A tryptophan on a β-strand is the most distinctive residue of this site on the phage head-tail joining protein. Around it lie arginines, nonpolar side chains and stretches of accessible backbone.

Target sequence: MAGGRLSDRIRVQRMVREGSTITGWADLELTPGVPLVLWADMNETPGGDTTVGGRQEAARQATIRLRATMPAYQVEASDRIVARGAVWKIRGAPAQSEARADVLVIACEEWVQPPDFGD

Starting minibinder, 83 residues: GEVKISNDADDVVEDEDGNKYPKYIVKYGKLTAELVYFDDDDGDYYRLIIDKKDASEEDVEIVKKKIEEIIELLNQRLEIEIN

A model of the two together, with the target as the first chain:
């Protein structure tokens, strides 16, 4: 595996709508009745602090790498990741690694105050 | 009832390099089975391992058909082992 072991369990959540209203986030299923289960290599950016206005603001950054397989391809840019006790926004579309075509790379940023929708 | 598919977070398949892969638990009546995802050189596939014990052949067939339907919808390969 590129740079690490697939030892991080990640959950993927997708927005739920009722009519025109977003009512929350729910765990993405591989297909109805079958959970989407992903094990990945998650690397947080060391010293990823962002200084704004002379104060340190920390929105943690992370790169998630997993095998480029059919379950992994279900993840979309509008989804969010739940991992390591935090919720992460996906930045951009998940993409195959330039170095390894069998690795899917998801860049993400911690959602410091995620919406209270969903589980 | 119905065929139920769940994931037990403690149950994984681990390869020689320590990579973890998902393992699903499949239940129907007395019948318990495991559905395990594998990644090999020829591509991905799923393996359904049915522990028949005292279950009827009819129950085994119900589980097989349900899993075959799901895996076909996912356009994936499926191997079936009955113990």

No design was made or tested in a laboratory; all structures and binding effects are predictions.

At the start, the binder's third strand ran past target L6, V37, R67 and that tryptophan, W39. Its fourth and fifth strands met target T69, while its helix lay against target L30, V34 and M70. Each design was compared with the working design, meaning the best up to that point.

## Y46L

Y46L gave a worse predicted binder. Y46, on the binder's fifth strand, had only grazed target L30 and P71, yet with leucine the complex could not be modelled reliably. Such light contact hardly explained the loss, though the ring may have supported neighbouring binder side chains.

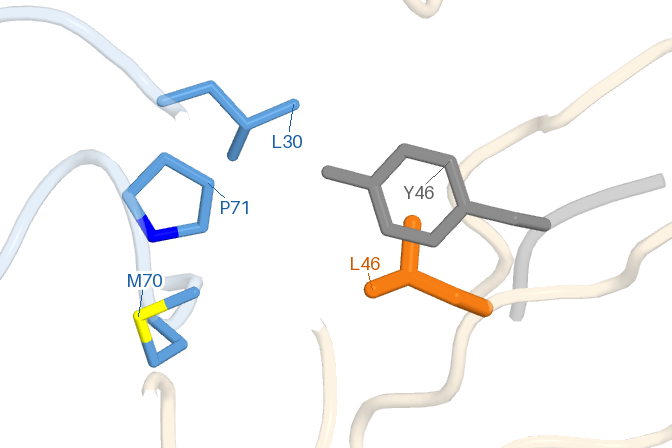
Y46L near target L30, M70 and P71, with the old side chain in gray, the new one in orange and target residues in blue. Only one of the repeated predictions is pictured each time, with dashes for its possible hydrogen bonds; the discussion ignores those that don't recur across predictions.

## V12A+Y24Q

Grafting V12A+Y24Q onto the working design loosened its predicted grip, and no dependable pose emerged. On the binder's second strand, V12 had rested on target W39. On the third, Y24 had covered target V34, P35 and V37 and hydrogen-bonded to the P35 backbone. Both mutations removed nonpolar surface, so either could have been responsible.

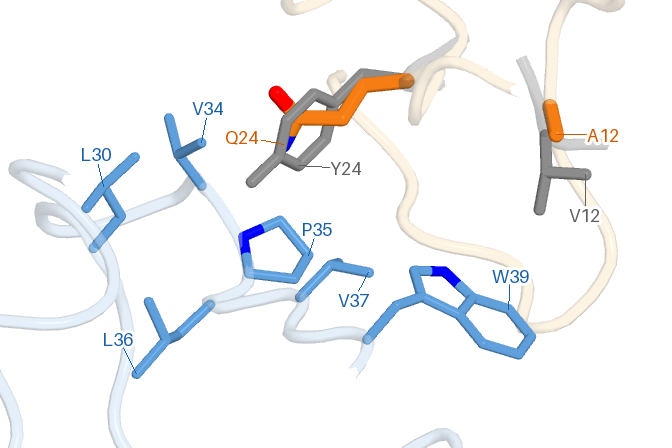
V12A+Y24Q laid onto the earlier design's pose, near target V34, P35, V37 and W39.

## P22L

For P22L, the interface was predicted to bind worse, and the binder's placement became uncertain. P22, in its third strand, had sat against target V37. Leucine is also nonpolar, but it is bulkier and lacks proline's restraint on the backbone, so shape probably mattered more than hydrophobicity.

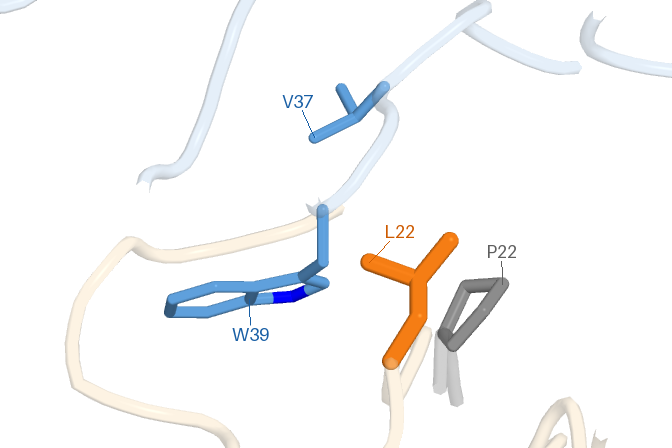
P22L beside target V37 and W39.

## N83Q

N83Q made a better predicted binder and entered the working design. Neither amide, at the binder's C-terminus on the sixth strand, kept steady contact with the target. The contacts left this gain unexplained.

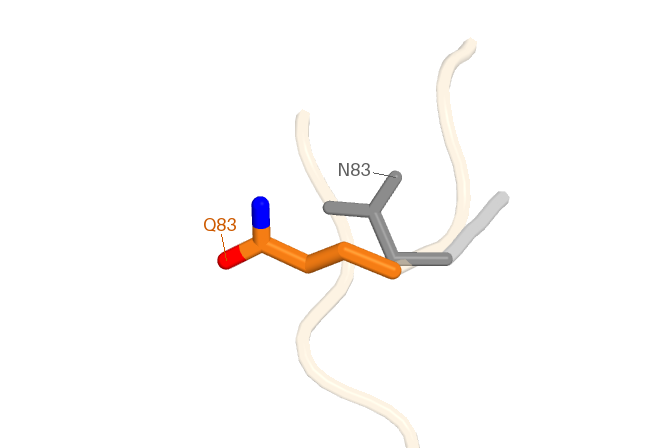
N83Q, with no target residue close enough to be drawn.

## A9E

Adding A9E left the predicted grip about the same, and it was not retained. A9, in a binder loop, had brushed target R9; glutamate brushed both R9 and W39. An acid beside an arginine might seem a natural match, but no salt bridge appeared.

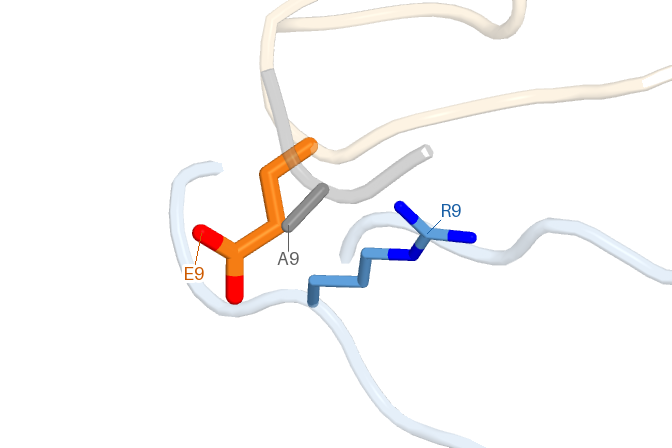
A9E beside target R9.

## K20R

With K20R, the interface was expected to bind worse. K20, on the binder's third strand, had leaned on target W39 and formed a main-chain hydrogen bond with the backbone of target L6. Arginine preserved the charge and the W39 contact but lost that bond. Its broader tip may have nudged the strand out of alignment.

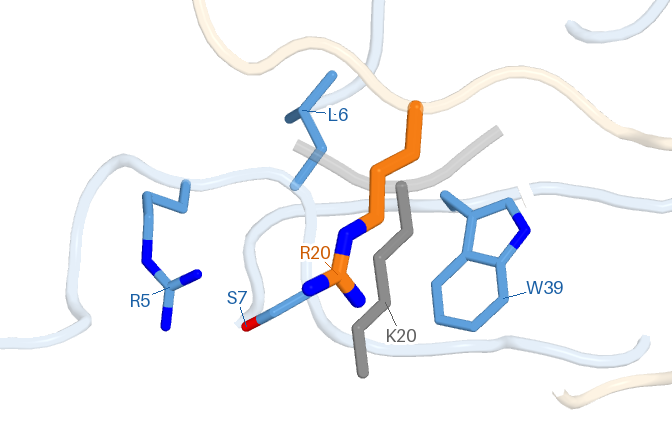
K20R among target R5, L6, S7 and W39.

## V12Y

V12Y produced a better predicted binder and was carried forward. Tyrosine lay against target W39 as valine had, presumably offering the indole a broader, aromatic surface. Binder P22 also switched from target V37 to W39, and the backbone of binder N7 gained a hydrogen bond to target R9.

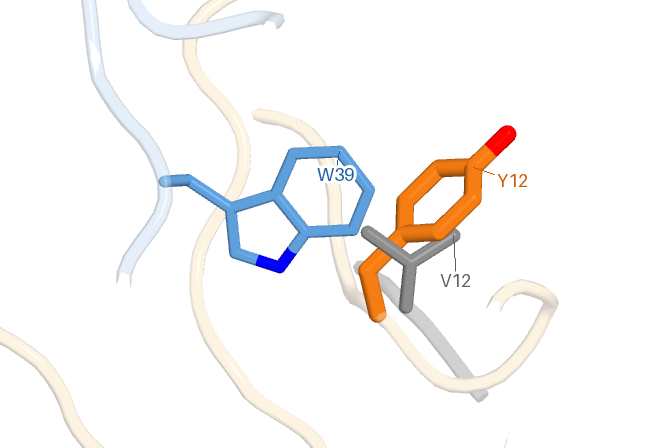
V12Y against target W39.

## G18W

Introducing G18W greatly loosened the predicted grip. G18, on the binder's third strand, had only skimmed target R5 and L6. Tryptophan made firmer contact with R5, but binder N19 and K20 lost their hydrogen bonds to the target L6 backbone, and binder N7 lost its backbone bond to target R9. The large ring, or the loss of glycine's flexibility, probably displaced this edge of the binder.

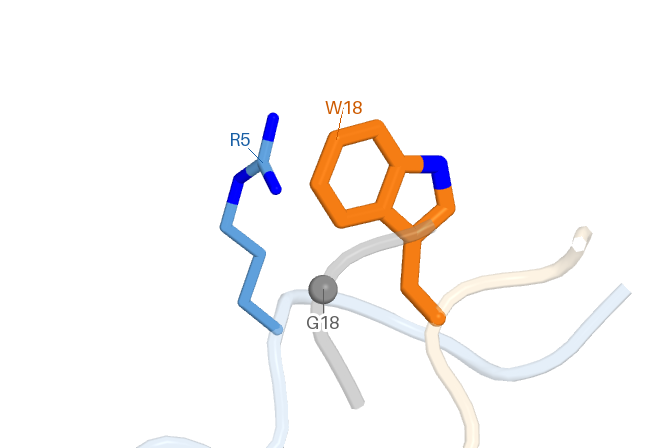
G18W beside target R5.

## L74Q

The L74Q interface was predicted to bind far worse. L74, on the binder's helix, had nestled against target L30, T31 and M70. Glutamine still touched L30 and hydrogen-bonded to its backbone and to the target's own Q74, but gave up T31 and M70. Binder I70 also moved from target V34 to T31. The new polar bonds apparently could not replace leucine's fit on this largely nonpolar patch.

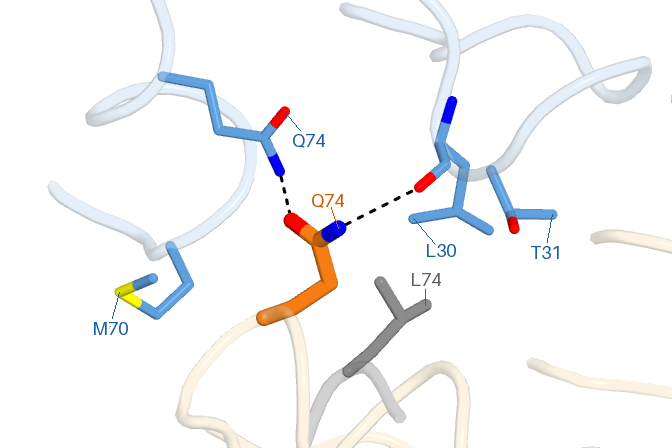
Binder mutation L74Q among target L30, T31, M70 and Q74.

## N19M

N19M gave a far worse predicted binder. N19, on the binder's third strand, had both touched target L6 and hydrogen-bonded to its backbone. Methionine kept the contact but had no amide to make the bond. The backbone bonds from binder K20 to target L6 and binder N7 to target R9 vanished too, suggesting that asparagine helped position the whole segment.

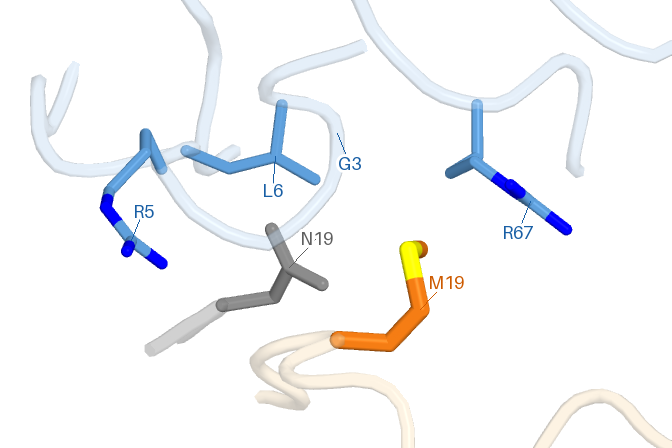
N19M near target G3, R5, L6 and R67.

## A9E+D44E

Grafting A9E+D44E onto the working design improved its predicted grip, and both mutations stayed. Binder E9 lay against target R9, as alanine by then did. On the binder's fifth strand, E44 kept aspartate's contact with target T69 and, being a carbon longer, reached the target M70 backbone with a hydrogen bond. Binder Y21 also regained contact with target R67. The new bond made D44E the likelier contributor, but A9E had been neutral alone only before V12Y, so the credit could not be firmly divided.

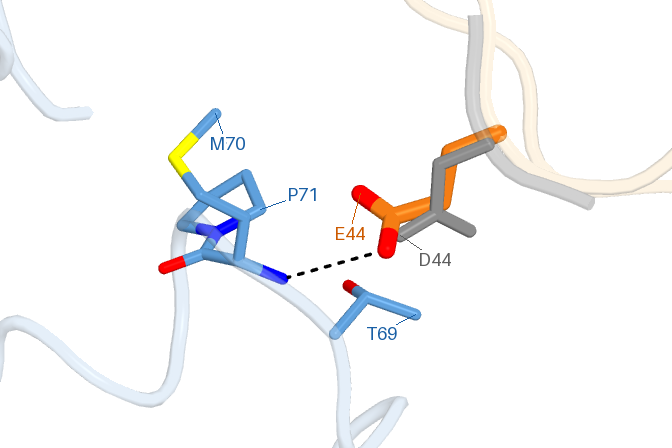
D44E beside target T69, M70 and P71.

## Y12L

For Y12L, predicted binding was worse. Leucine on the binder's second strand still met target W39, while binder Y21 left target R67 and binder D39 picked up target T69. Tyrosine had now outperformed both valine and leucine, which suggested that W39 was better served by a flat ring than by a branched aliphatic group.

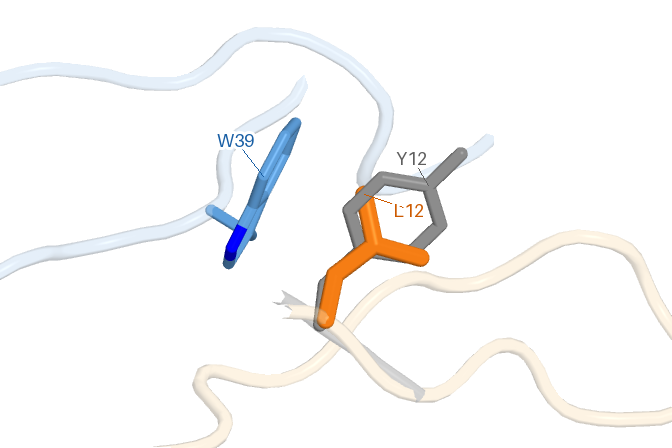
Y12L against target W39.

## Y46V

Y46V yielded a worse predicted binder. Binder Y46 had lightly touched target L30, M70 and P71, whereas valine made no lasting contact. Binder Y37 lost its hydrogen bond to target T69, and binder N7 its backbone bond to target R9. Together with Y46L, this hinted that the ring helped organize the binding face from its margin.

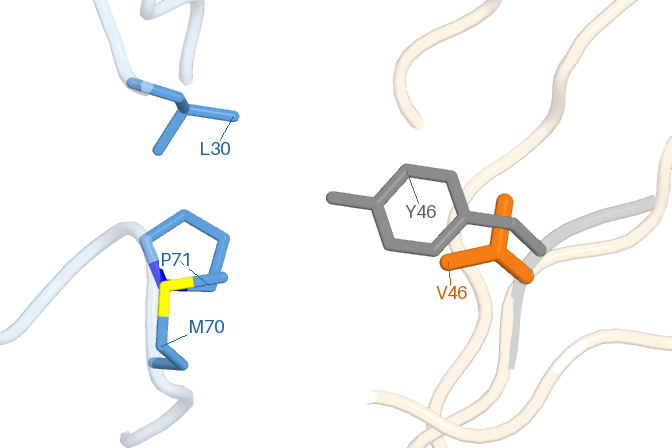
Y46V near target L30, M70 and P71.

## N19Y

Placing N19Y in the working design sharply weakened its predicted grip. Tyrosine touched target L6 and extended to R67, but asparagine's hydrogen bond to the L6 backbone was gone. As with methionine, the backbone bonds of binder K20 and N7 went with it, and binder E9 also left target R9. Extra surface again seemed a poor trade for a short, well-placed amide.

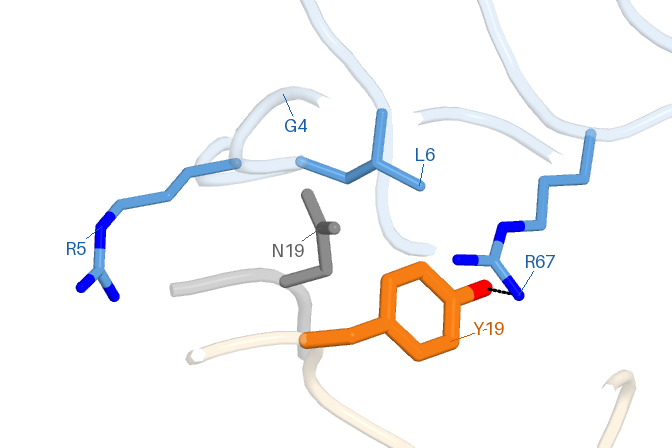
N19Y among target G4, R5, L6 and R67.

## P22H

The P22H interface was computed to bind far worse. Binder P22 had rested on target W39; histidine touched both V37 and W39 and hydrogen-bonded to W39. Farther away, however, binder E44 lost its bond to the target M70 backbone. Like leucine, histidine may have been too large, or left the backbone too free, to seat the binder as proline did.

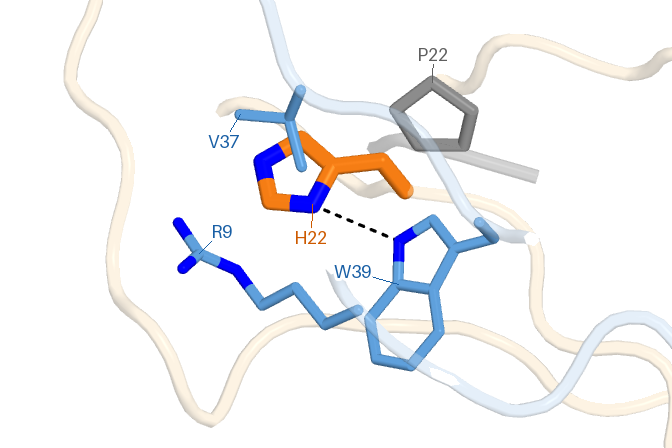
P22H near target R9, V37 and W39.

## K20V

K20V made a far worse predicted binder. In the working design, binder K20 touched target S7 and W39, and its backbone hydrogen-bonded to target L6 and R67. Valine kept only the W39 contact, and neighbouring binder N19 lost its own bond to L6. Since arginine had also fared worse, the site probably favored lysine's long, slender shape over either positive charge or nonpolar contact alone.

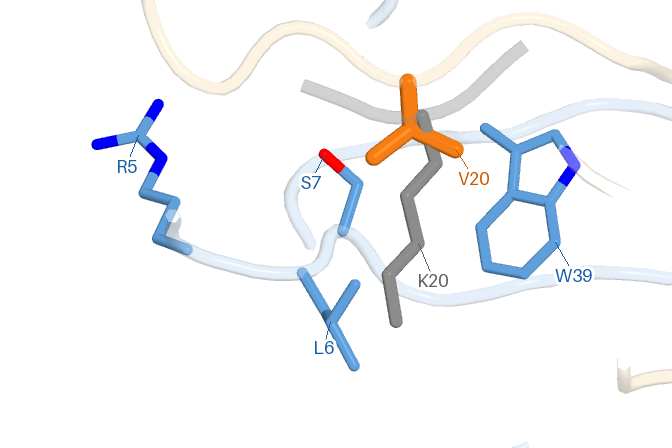
K20V among target R5, L6, S7 and W39.

## Y37F

Adding Y37F tightened the predicted grip, and it joined the working design. Y37, on the binder's fourth strand, had hydrogen-bonded to target T69 and lain against target P71. Without the hydroxyl, the ring packed against both, and binder D39 also came into contact with T69. Close nonpolar contact was apparently worth more here than the hydrogen bond, whose loss was therefore unlikely to explain the Y46V result.

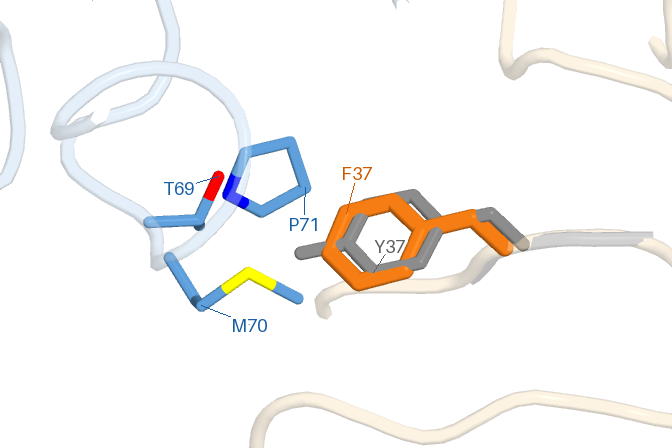
Y37F beside target T69, M70 and P71.

## E44L

With E44L, the interface was predicted to bind far worse. Leucine on the binder's fifth strand touched target T69, M70 and Y73 but could not make glutamate's bond to the M70 backbone. The binder shifted: its N7 and E9 lost their hydrogen bonds and packing, respectively, at target R9, while its D10 formed a salt bridge with R9 and met target W39. Aspartate had held the original pose without the M70 bond, so leucine's nonpolar bulk may also have encouraged the move.

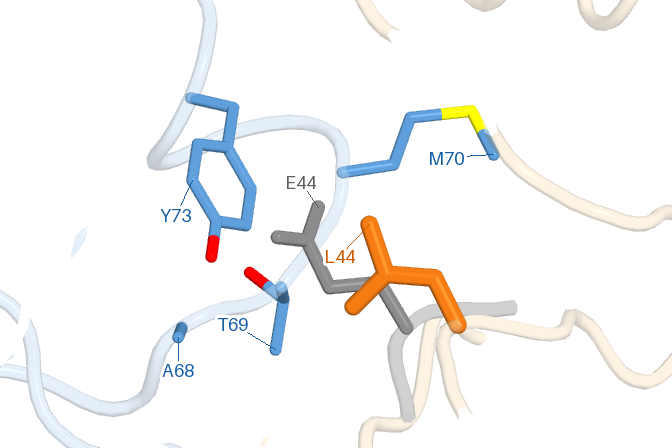
E44L near target A68, T69, M70 and Y73, with the old binder laid onto the new pose.

## Y21M

Y21M brought essentially no change in predicted binding and was not kept. Y21, on the binder's third strand, had lain against target R67; methionine merely brushed target W39, and the backbone bond from binder K20 to R67 disappeared. Those R67 contacts appeared to be dispensable.

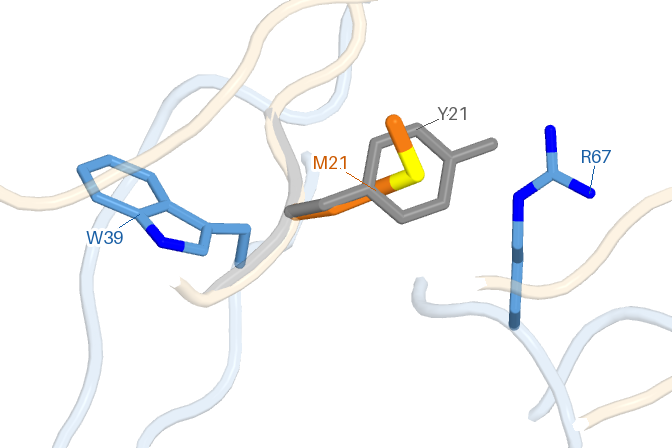
Y21M near target W39 and R67.

## The final design and what the target wants

The best design carried A9E+V12Y+Y37F+D44E+N83Q. It was predicted to bind far better than the start, with a confidently modelled interface.

Final sequence: GEVKISNDEDDYVEDEDGNKYPKYIVKYGKLTAELVFFDDDDGEYYRLIIDKKDASEEDVEIVKKKIEEIIELLNQRLEIEIQ

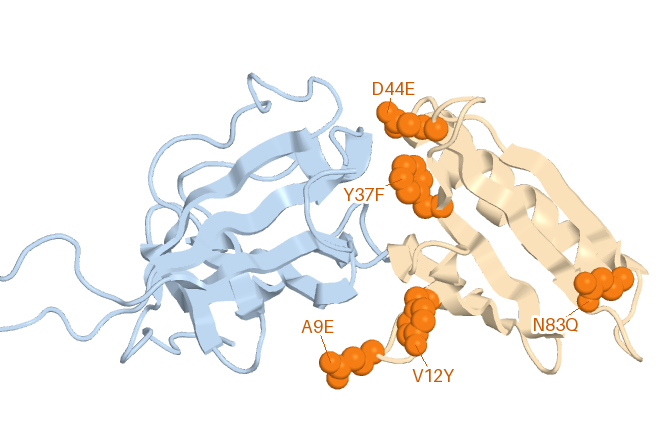
The final complex, with the target in pale blue, the binder in pale orange and the side chains that differ from the start as orange spheres.

Along the backbone of target L6, the predictions favored glycine, asparagine and lysine at binder positions 18, 19 and 20. Every substitution there broke hydrogen bonding to L6 and weakened predicted binding. At target W39, they favored an aromatic ring at binder position 12 and the compact proline at 22. Binder Y24 covered target V34 and P35, although its contribution was never isolated.

Around target T69, M70 and P71, the predictions favored phenylalanine at binder position 37, tyrosine at 46 and an acid at 44, probably glutamate for its reach to the M70 backbone. Binder position 74 was better off with nonpolar leucine against target L30 and M70. Binder positions 9 and 21 looked more tolerant, and the preference for glutamine at 83 remained unexplained.

The predictions argued against added bulk at binder positions 18, 19 and 22, a polar side chain at 74, and aliphatic replacements at 44 and 46. New contacts at the mutated residue often accompanied weaker predicted binding, especially when they came at the cost of hydrogen bonds to the target's backbone.